The target is a DUF7723 domain-containing protein from Eubacteriales.

Target sequence (residues named without a prefix): MQLDIKDVADAADMIINGYAYTQEGKYIRILNLNRPNHAAVIYDDKIVETNMDDIENQIVLDYYLNNKQFMED

Starting antibody Fv (heavy chain H:, light chain L:, each numbered sequentially): VH: QVQLQESGPGLVKPSQTLSLTCSFSGFSLSEKKVRLGWIRQPSGKGLEWLAYIFRKDSKLYNPSLKSRLTISKDTSKNQVSLKITSVTAADTAVYFCARLEKNLIKYWGQGTLVTVSS VL: DIQMTQSTSSLSASVGDRVTITCRASQRFGYNVAWYQQKPGKAVKLLIYYANRLESGVPSRFSGSGSGTDYTLTISSLQQEDFATYFCQQAYDIQPTFGQGTKLEIK

Computed backbone of the complex, before any changes:
Amino acid sequence: MQLDIKDVADAADMIINGYAYTQEGKYIRILNLNRPNHAAVIYDDKIVETNMDDIENQIVLDYYLNNKQFMED
Amino acid sequence: QVQLQESGPGLVKPSQTLSLTCSFSGFSLSEKKVRLGWIRQPSGKGLEWLAYIFRKDSKLYNPSLKSRLTISKDTSKNQVSLKITSVTAADTAVYFCARLEKNLIKYWGQGTLVTVSS
Amino acid sequence: DIQMTQSTSSLSASVGDRVTITCRASQRFGYNVAWYQQKPGKAVKLLIYYANRLESGVPSRFSGSGSGTDYTLTISSLQQEDFATYFCQQAYDIQPTFGQGTKLEIK
């Protein structure tokens, strides 16, 4: 089953500039709520899977690194 | 069942420190995803967020006011506090305590009026 | 910096009217808009989140719509208790911004 993007937003641990960040174990899953086919995964403070371009990847990584203290884990 | 109640001094003189306390019930500060904060509204004007405090004690302040704001919590008393130093007439407002879920303000207190006057 | 603009500061209406209140964002974003109801001396109440989801316990006469930059709150048949100030909020970023509010007054 495919989740509604509003359900993804509701389940997220943090939302920064329309990017939903969800902690799943040691991984952080990222979804662009405005372009929901744009997703990435962070592990050990690095992007390890993505279908975003290099500019968007750097943006979402920077948001994470600057705001990860606001994740609830 | 969730309730938040602000307590404040009512009247504060300019240059003094404004201290506010929020008492709450229906949840615990130790619960996951609990986020609390303060928002104010000058008379007849818009809402201005002031500060959030997170379960693990991370704090986020409104950058325009950050040098004057201190938010803190007391888990054993179910309280969150805000201090604003060096107050002026511009700090006259109704002050709201709030509980957030992500970026949404799910629960608000009734507000407490603080007037800064000589 | 995402600014939320409510161009109408006050609106007069009668019981039974259909009322629409608008909010415009300074940039396009998804659905992360919330609507609140404020009455003097009472706790502010969340009505709508994610542009069109109704908060639990809110009457079904309230609805929200919009995407991109333009968002609306609609009250389909205005009741006496609906006279209040309504404001939108972007929940798109961790630092919230609010519309200026629209005061709904009895005609």

All structures and outcomes here are computed, so a prediction, not an assay, decides each verdict.

## Design 1: Two light-chain tyrosines

How would L:Tyr31 to Arg and L:Tyr92 to Glu change the interaction with the target?

Result: They are predicted to weaken it, so the starting design remains the incumbent. L:Tyr31 rests against Ile5 and Lys6, while L:Tyr92 packs and hydrogen-bonds with Asn17, Gly18 and Asn34. The variant cannot be placed reliably on the target, so its contacts are unknown. Trading aromatic packing for charges is a plausible cost.

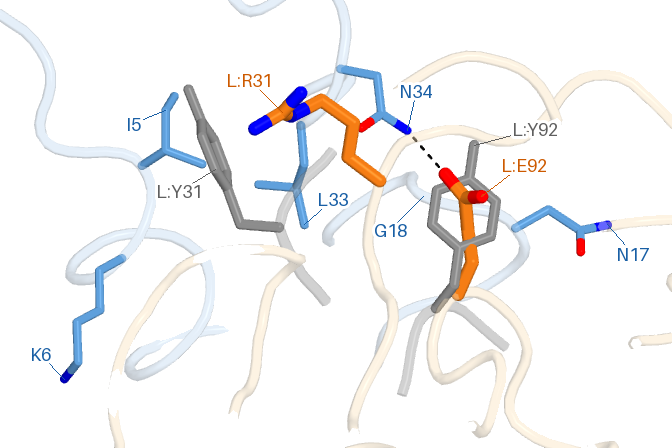
L:Tyr92 to Glu and L:Tyr31 to Arg near Ile5, Lys6, Asn17 and Asn34, with old side chains gray, new ones orange and target residues blue. The close-ups each come from a single predicted structure, whose polar contacts are dashed; the discussion ignores those that don't recur across predictions.

## Design 2: Two rings and an isoleucine

Would H:Phe54 to His, L:Tyr50 to Phe and L:Ile94 to Leu be a step backward?

Result: No, a predicted step forward, and this becomes the incumbent. H:His54 keeps a ring against Phe70 and adds a hydrogen bond to Glu72, which phenylalanine's side chain cannot make. L:Phe50 gives up a hydrogen bond to the Asp10 backbone but still covers Lys6, Ala9 and Asp10. L:Leu94 keeps Ile16, trades Phe70 for Asn67 and pairs backbones with Ile15. No single change can claim the gain.

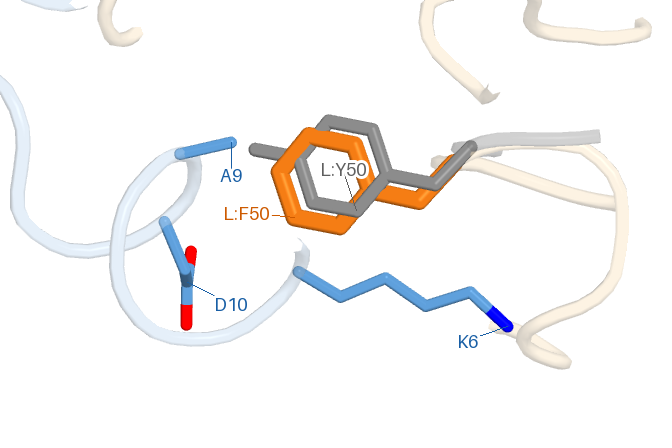
L:Tyr50 to Phe beside Lys6, Ala9 and Asp10.

## Design 3: Small polar residues

What is the binding consequence of H:Ser58 to Ala with L:Asn32 to Leu?

Result: Enhanced predicted binding, and both changes carry forward. H:Ala58 loses serine's hydrogen bond to the Gln69 backbone but stays against Gln69 and Phe70. Where L:Asn32 only grazes the target, leucine settles onto Ile15 and Leu33. Matching those greasy side chains with another plausibly helps.

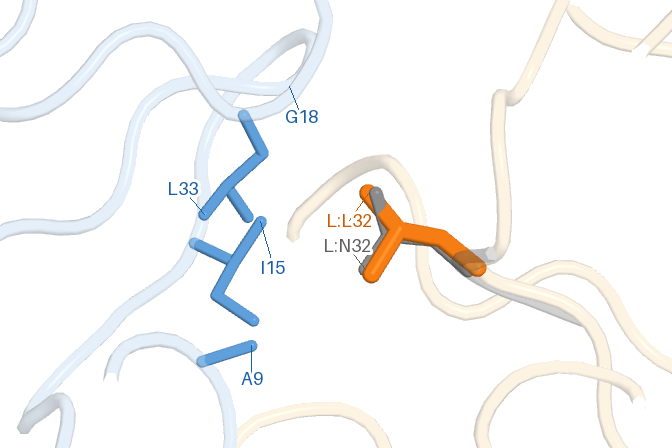
L:Asn32 to Leu among Ala9, Ile15, Gly18 and Leu33.

## Design 4: Two heavy-chain lysines

Were the binder to carry H:Lys32 to Arg and H:Lys102 to Val, how would it fare?

Result: Better than the incumbent in the prediction, so it takes over. H:Arg32 stays against Glu72 and adds a salt bridge to Asp13. H:Val102 gives up lysine's salt bridge and hydrogen bond with Asp10 and lies along Asp13, Met14 and Ile15. A compact nonpolar residue may suit this strand, though either change could drive the gain.

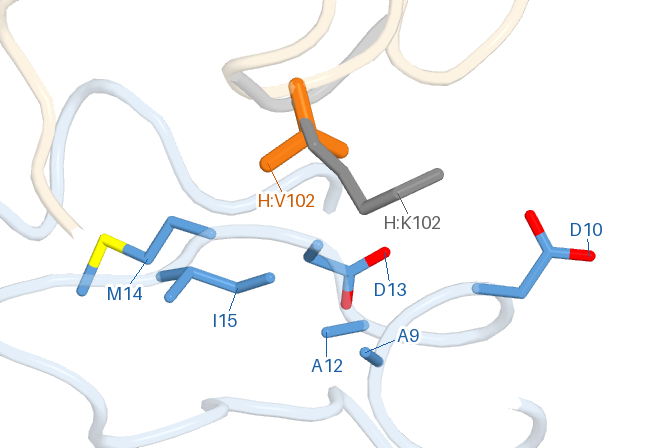
H:Lys102 to Val with Asp10, Ala12, Asp13, Met14 and Ile15.

## Design 5: Near Lys6 and Ile16

Would L:Asn52 to Glu with L:Leu94 to Ile count as affinity maturation?

Result: No, predicted affinity stays flat, and the incumbent stays. L:Glu52 turns a hydrogen bond with Lys6 into a salt bridge, while L:Ile94 leaves Ile16 and Asn67 for Phe70. The effects may cancel, or both may be small.

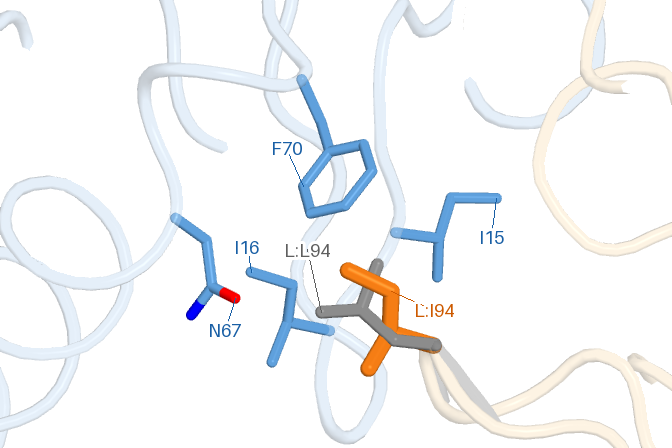
L:Leu94 to Ile near Ile15, Ile16, Asn67 and Phe70.

## Design 6: A lysine and a hydroxyl

How would H:Lys56 to Ile and L:Phe50 to Tyr alter the interaction?

Result: They would weaken it, as modelled, and neither is kept. L:Tyr50 makes the same contacts as phenylalanine. H:Ile56, however, loses lysine's salt bridge to Asp73 and hydrogen bond to the Met71 backbone, and neighboring H:Arg55 releases the Glu72 backbone. Removing a positive charge beside the target's acidic tail is the likelier cause.

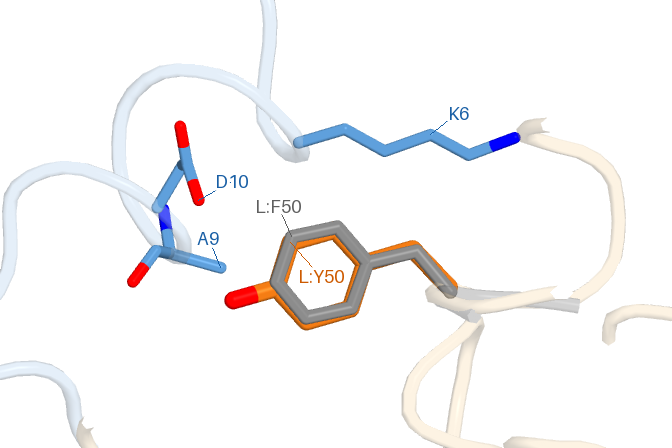
L:Phe50 to Tyr beside Lys6, Ala9 and Asp10.

## Design 7: A glycine and a phenylalanine

Would L:Gly30 to Pro and L:Phe50 to Asn set this binder back?

Result: Yes, predicted binding worsens, and the incumbent holds. L:Pro30 touches Leu33 and Asn34 but loses glycine's backbone hydrogen bond to Asn34, perhaps because proline has no backbone NH. L:Asn50 hydrogen-bonds to Asp10 yet no longer packs against it or Ala9. A polar contact may be poor compensation for a ring lying across this helix.

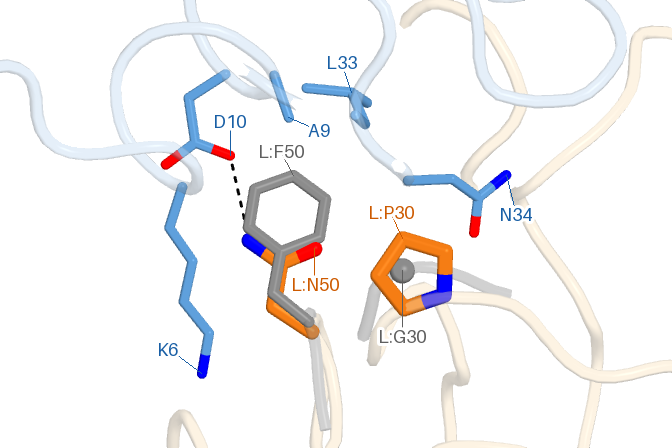
L:Phe50 to Asn and L:Gly30 to Pro with Lys6, Ala9, Asp10, Leu33 and Asn34.

## Design 8: Shorter side chains

What do H:His54 to Ser and L:Arg53 to Gly mean for binding?

Result: Reduced binding is predicted, so both are dropped. H:Ser54 only brushes Phe70 and lacks histidine's hydrogen bond to Glu72. L:Gly53 forfeits arginine's salt bridges to Asp4 and Asp7 and most of its contact with Lys6. Losing the ring against Phe70 could explain the decline, but this design cannot separate the changes.

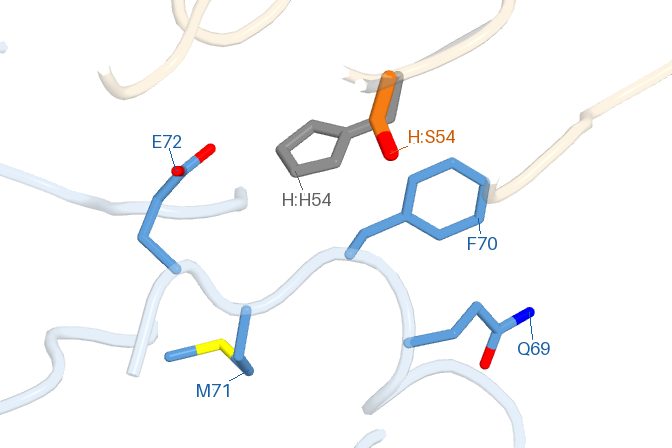
H:His54 to Ser near Gln69, Phe70, Met71 and Glu72.

## Design 9: A valine and an arginine

With H:Val102 to Ile and L:Arg53 to Tyr, how would the binder compare with the incumbent?

Result: It is expected to fare worse, and the incumbent stays. H:Ile102 keeps Ile15 but loses Asp13 and Met14, and the salt bridge from H:Arg32 to Asp13 disappears. L:Tyr53 still leans on Lys6, without the bridges to Asp4 and Asp7. Isoleucine's extra bulk may sit poorly against the strand, though it is not tested alone.

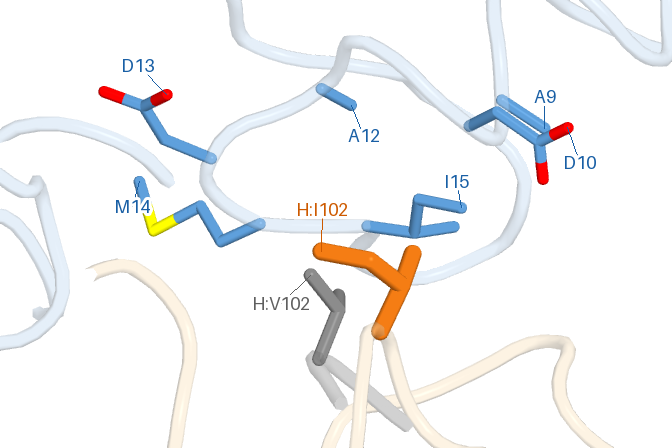
H:Val102 to Ile beside Ala12, Asp13, Met14 and Ile15.

## Design 10: Rings in three loops

Would H:Lys33 to Tyr, H:Asn103 to Trp and L:Arg28 to His mature affinity?

Result: No, they sharply erode predicted affinity, and none is kept. H:Tyr33 retains Glu72 and touches Asp13, but loses lysine's hydrogen bonds to the backbone of Asp10, Ala11 and Ala12. H:Trp103 loses asparagine's bond to the Ile15 backbone, and L:His28 loses a backbone bond to Asn34. Bulky rings appear unable to stand in for this polar network.

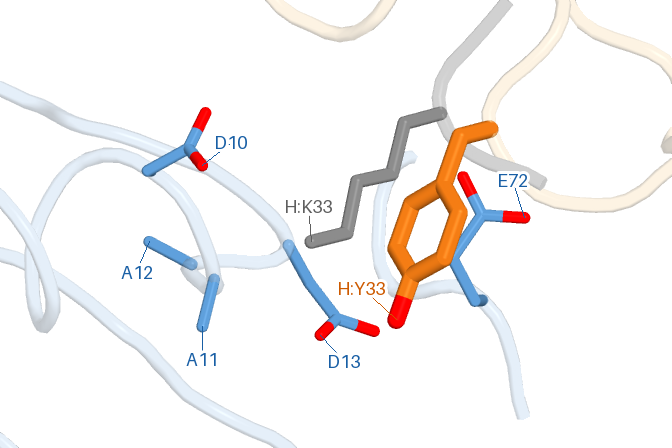
H:Lys33 to Tyr with Asp10, Ala11, Ala12, Asp13 and Glu72.

## Design 11: A glutamate and a tyrosine

How would H:Glu101 to His and L:Tyr31 to Phe affect the interaction?

Result: They are predicted to strengthen it, giving a new incumbent. H:Glu101 has no lasting target contact, whereas histidine hydrogen-bonds to the side chain and backbone of Asp10. Removing a negative charge near that aspartate may also help. L:Phe31 keeps Ile5 and Lys6 and extends to the nonpolar Ala9 and Leu33. The pair wins even though H:Arg32 loses Asp13 and H:Val102 shifts from Asp13 and Met14 to Ala12.

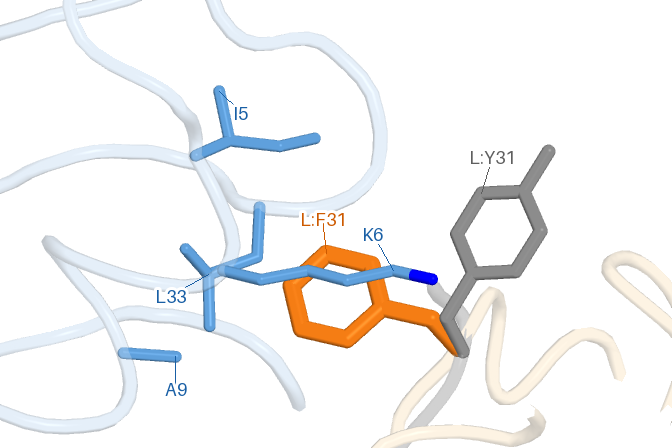
L:Tyr31 to Phe among Ile5, Lys6, Ala9 and Leu33.

## Design 12: Around Glu72

Would H:Lys33 to Arg and H:His54 to Tyr be a step backward?

Result: No, the prediction is more like standing still, and the incumbent remains. H:Arg33 preserves the bonds to the Ala11 and Ala12 backbone and adds a salt bridge to Asp13. H:Tyr54 stays against Phe70 but loses the Glu72 hydrogen bond. Each may preserve what matters most: a positive donor at H:33 and a ring at H:54.

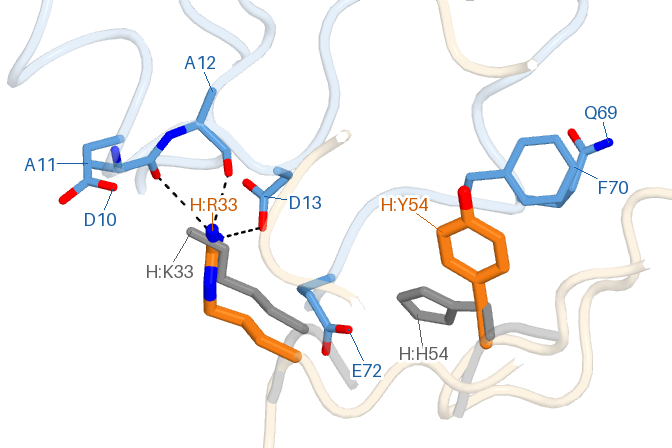
H:Lys33 to Arg and H:His54 to Tyr near Ala11, Ala12, Asp13, Phe70 and Glu72.

## Design 13: Two arginines

What happens to binding with H:Arg32 to Tyr and L:Arg53 to Ser?

Result: Predicted binding is essentially unaltered, so neither is adopted. H:Tyr32 rests on Glu72 as arginine does. L:Ser53 loses the salt bridges to Asp4 and Asp7 and scarcely reaches Lys6. Unless the tyrosine compensates, those bridges contribute little, which points toward the heavy-chain changes as the trouble in designs 8 and 9.

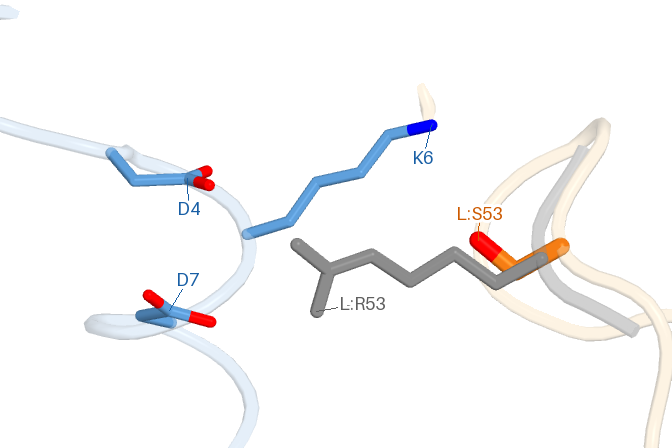
L:Arg53 to Ser beside Asp4, Lys6 and Asp7.

## Design 14: Amide side chains

Were the binder to carry L:Asn52 to Gln and L:Asp93 to Asn, how would it fare?

Result: It is predicted to be on par with the incumbent, which stays. L:Gln52 loses the hydrogen bond to Lys6, and L:Asn93 touches Asn17 instead of bonding to its backbone. Neither bond seems essential.

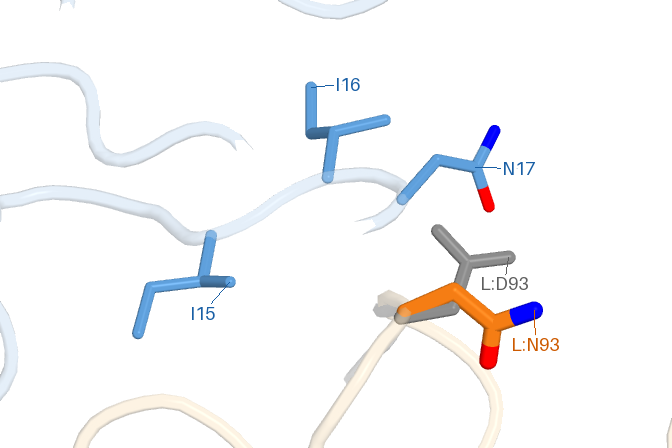
L:Asp93 to Asn near Ile15, Ile16 and Asn17.

## Design 15: Neighbors in CDR-H3

Would H:His101 to Lys with H:Val102 to Pro be an affinity-maturing pair?

Result: No, computed affinity stays level, and the incumbent is retained. H:Lys101 keeps the bond to the Asp10 backbone and forms a salt bridge with its side chain. H:Pro102 contacts Asp13 instead of Ala12 and Ile15. This looks like another way to supply a donor for Asp10 beside a compact nonpolar residue.

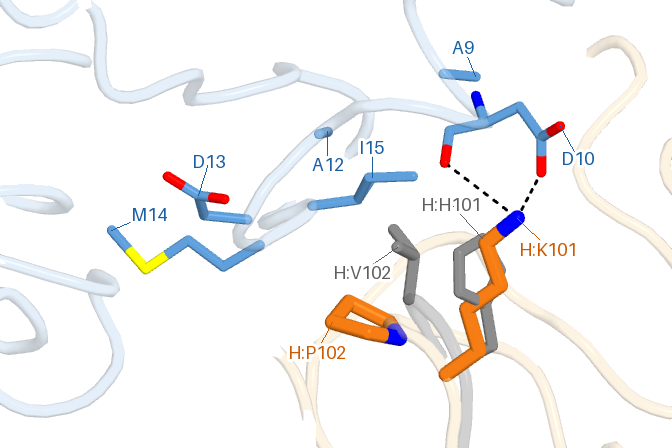
H:Val102 to Pro and H:His101 to Lys with Asp10, Ala12, Asp13 and Ile15.

## Design 16: Near Ile15 and Asn34

How would L:Phe29 to Trp, L:Leu32 to Ile and L:Ala91 to Ser change the interaction?

Result: They are predicted to weaken it greatly, and all are discarded. L:Ile32 only skims Ile15 and Leu33, where leucine packs, and L:Arg28 loses its backbone bond to Asn34. L:29 and L:91 have marginal target contact before and after. The contacts do not fully explain so large a drop, and altered loop shape may contribute.

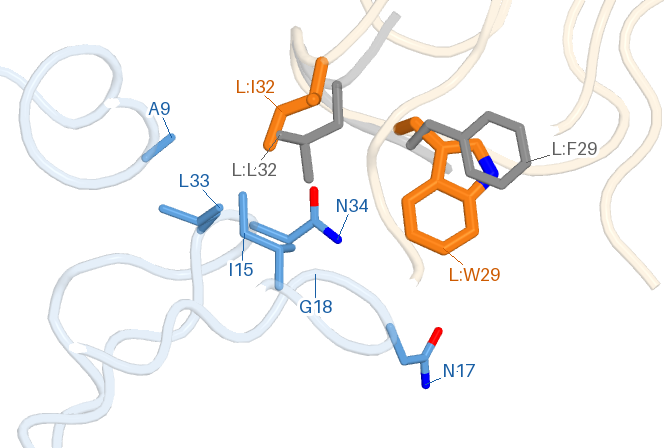
L:Leu32 to Ile and L:Phe29 to Trp near Ile15, Asn17, Leu33 and Asn34.

## What this target wants

Design 11 is the overall best, carrying the changes from designs 2, 3 and 4 along with its own. It is predicted to bind far better than the start, with a confidently modelled interface.

Final sequence: VH: QVQLQESGPGLVKPSQTLSLTCSFSGFSLSERKVRLGWIRQPSGKGLEWLAYIHRKDAKLYNPSLKSRLTISKDTSKNQVSLKITSVTAADTAVYFCARLHVNLIKYWGQGTLVTVSS VL: DIQMTQSTSSLSASVGDRVTITCRASQRFGFLVAWYQQKPGKAVKLLIYFANRLESGVPSRFSGSGSGTDYTLTISSLQQEDFATYFCQQAYDLQPTFGQGTKLEIK

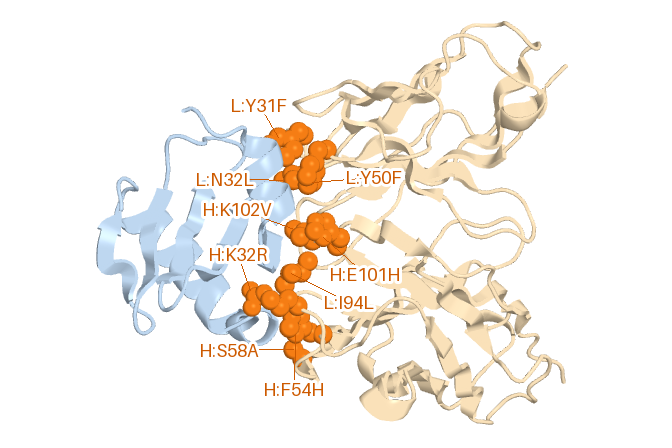
The whole final complex, with the target pale blue, the binder pale orange and side chains that differ from the start as orange spheres.

Because every design combines changes, preferences at single positions are inferences. The predictions favor nonpolar cover for the target's first helix and nearby Ile15 and Leu33, from phenylalanine at L:31 and L:50 and leucine at L:32. They also favor a ring at H:54 against Phe70, a compact valine or proline at H:102, and keeping L:Tyr92 against Asn17 and Gly18.

The acidic stretches appear to want hydrogen-bond donors, often positive ones, that reach the target's backbone. That means lysine or arginine at H:33, histidine or lysine at H:101, and lysine at H:56, with H:Asn103 bonding to Ile15 further along the strand.

Salt bridges alone are a poor guide, since designs that add one at L:52 or remove those at L:53 come out level. The predictions argue against putting bulky rings at H:33 and H:103, replacing the rings at H:54 and L:50 with small polar residues, charging L:31 and L:92 together, or disturbing the L:28 to L:30 segment whose backbone meets Asn34.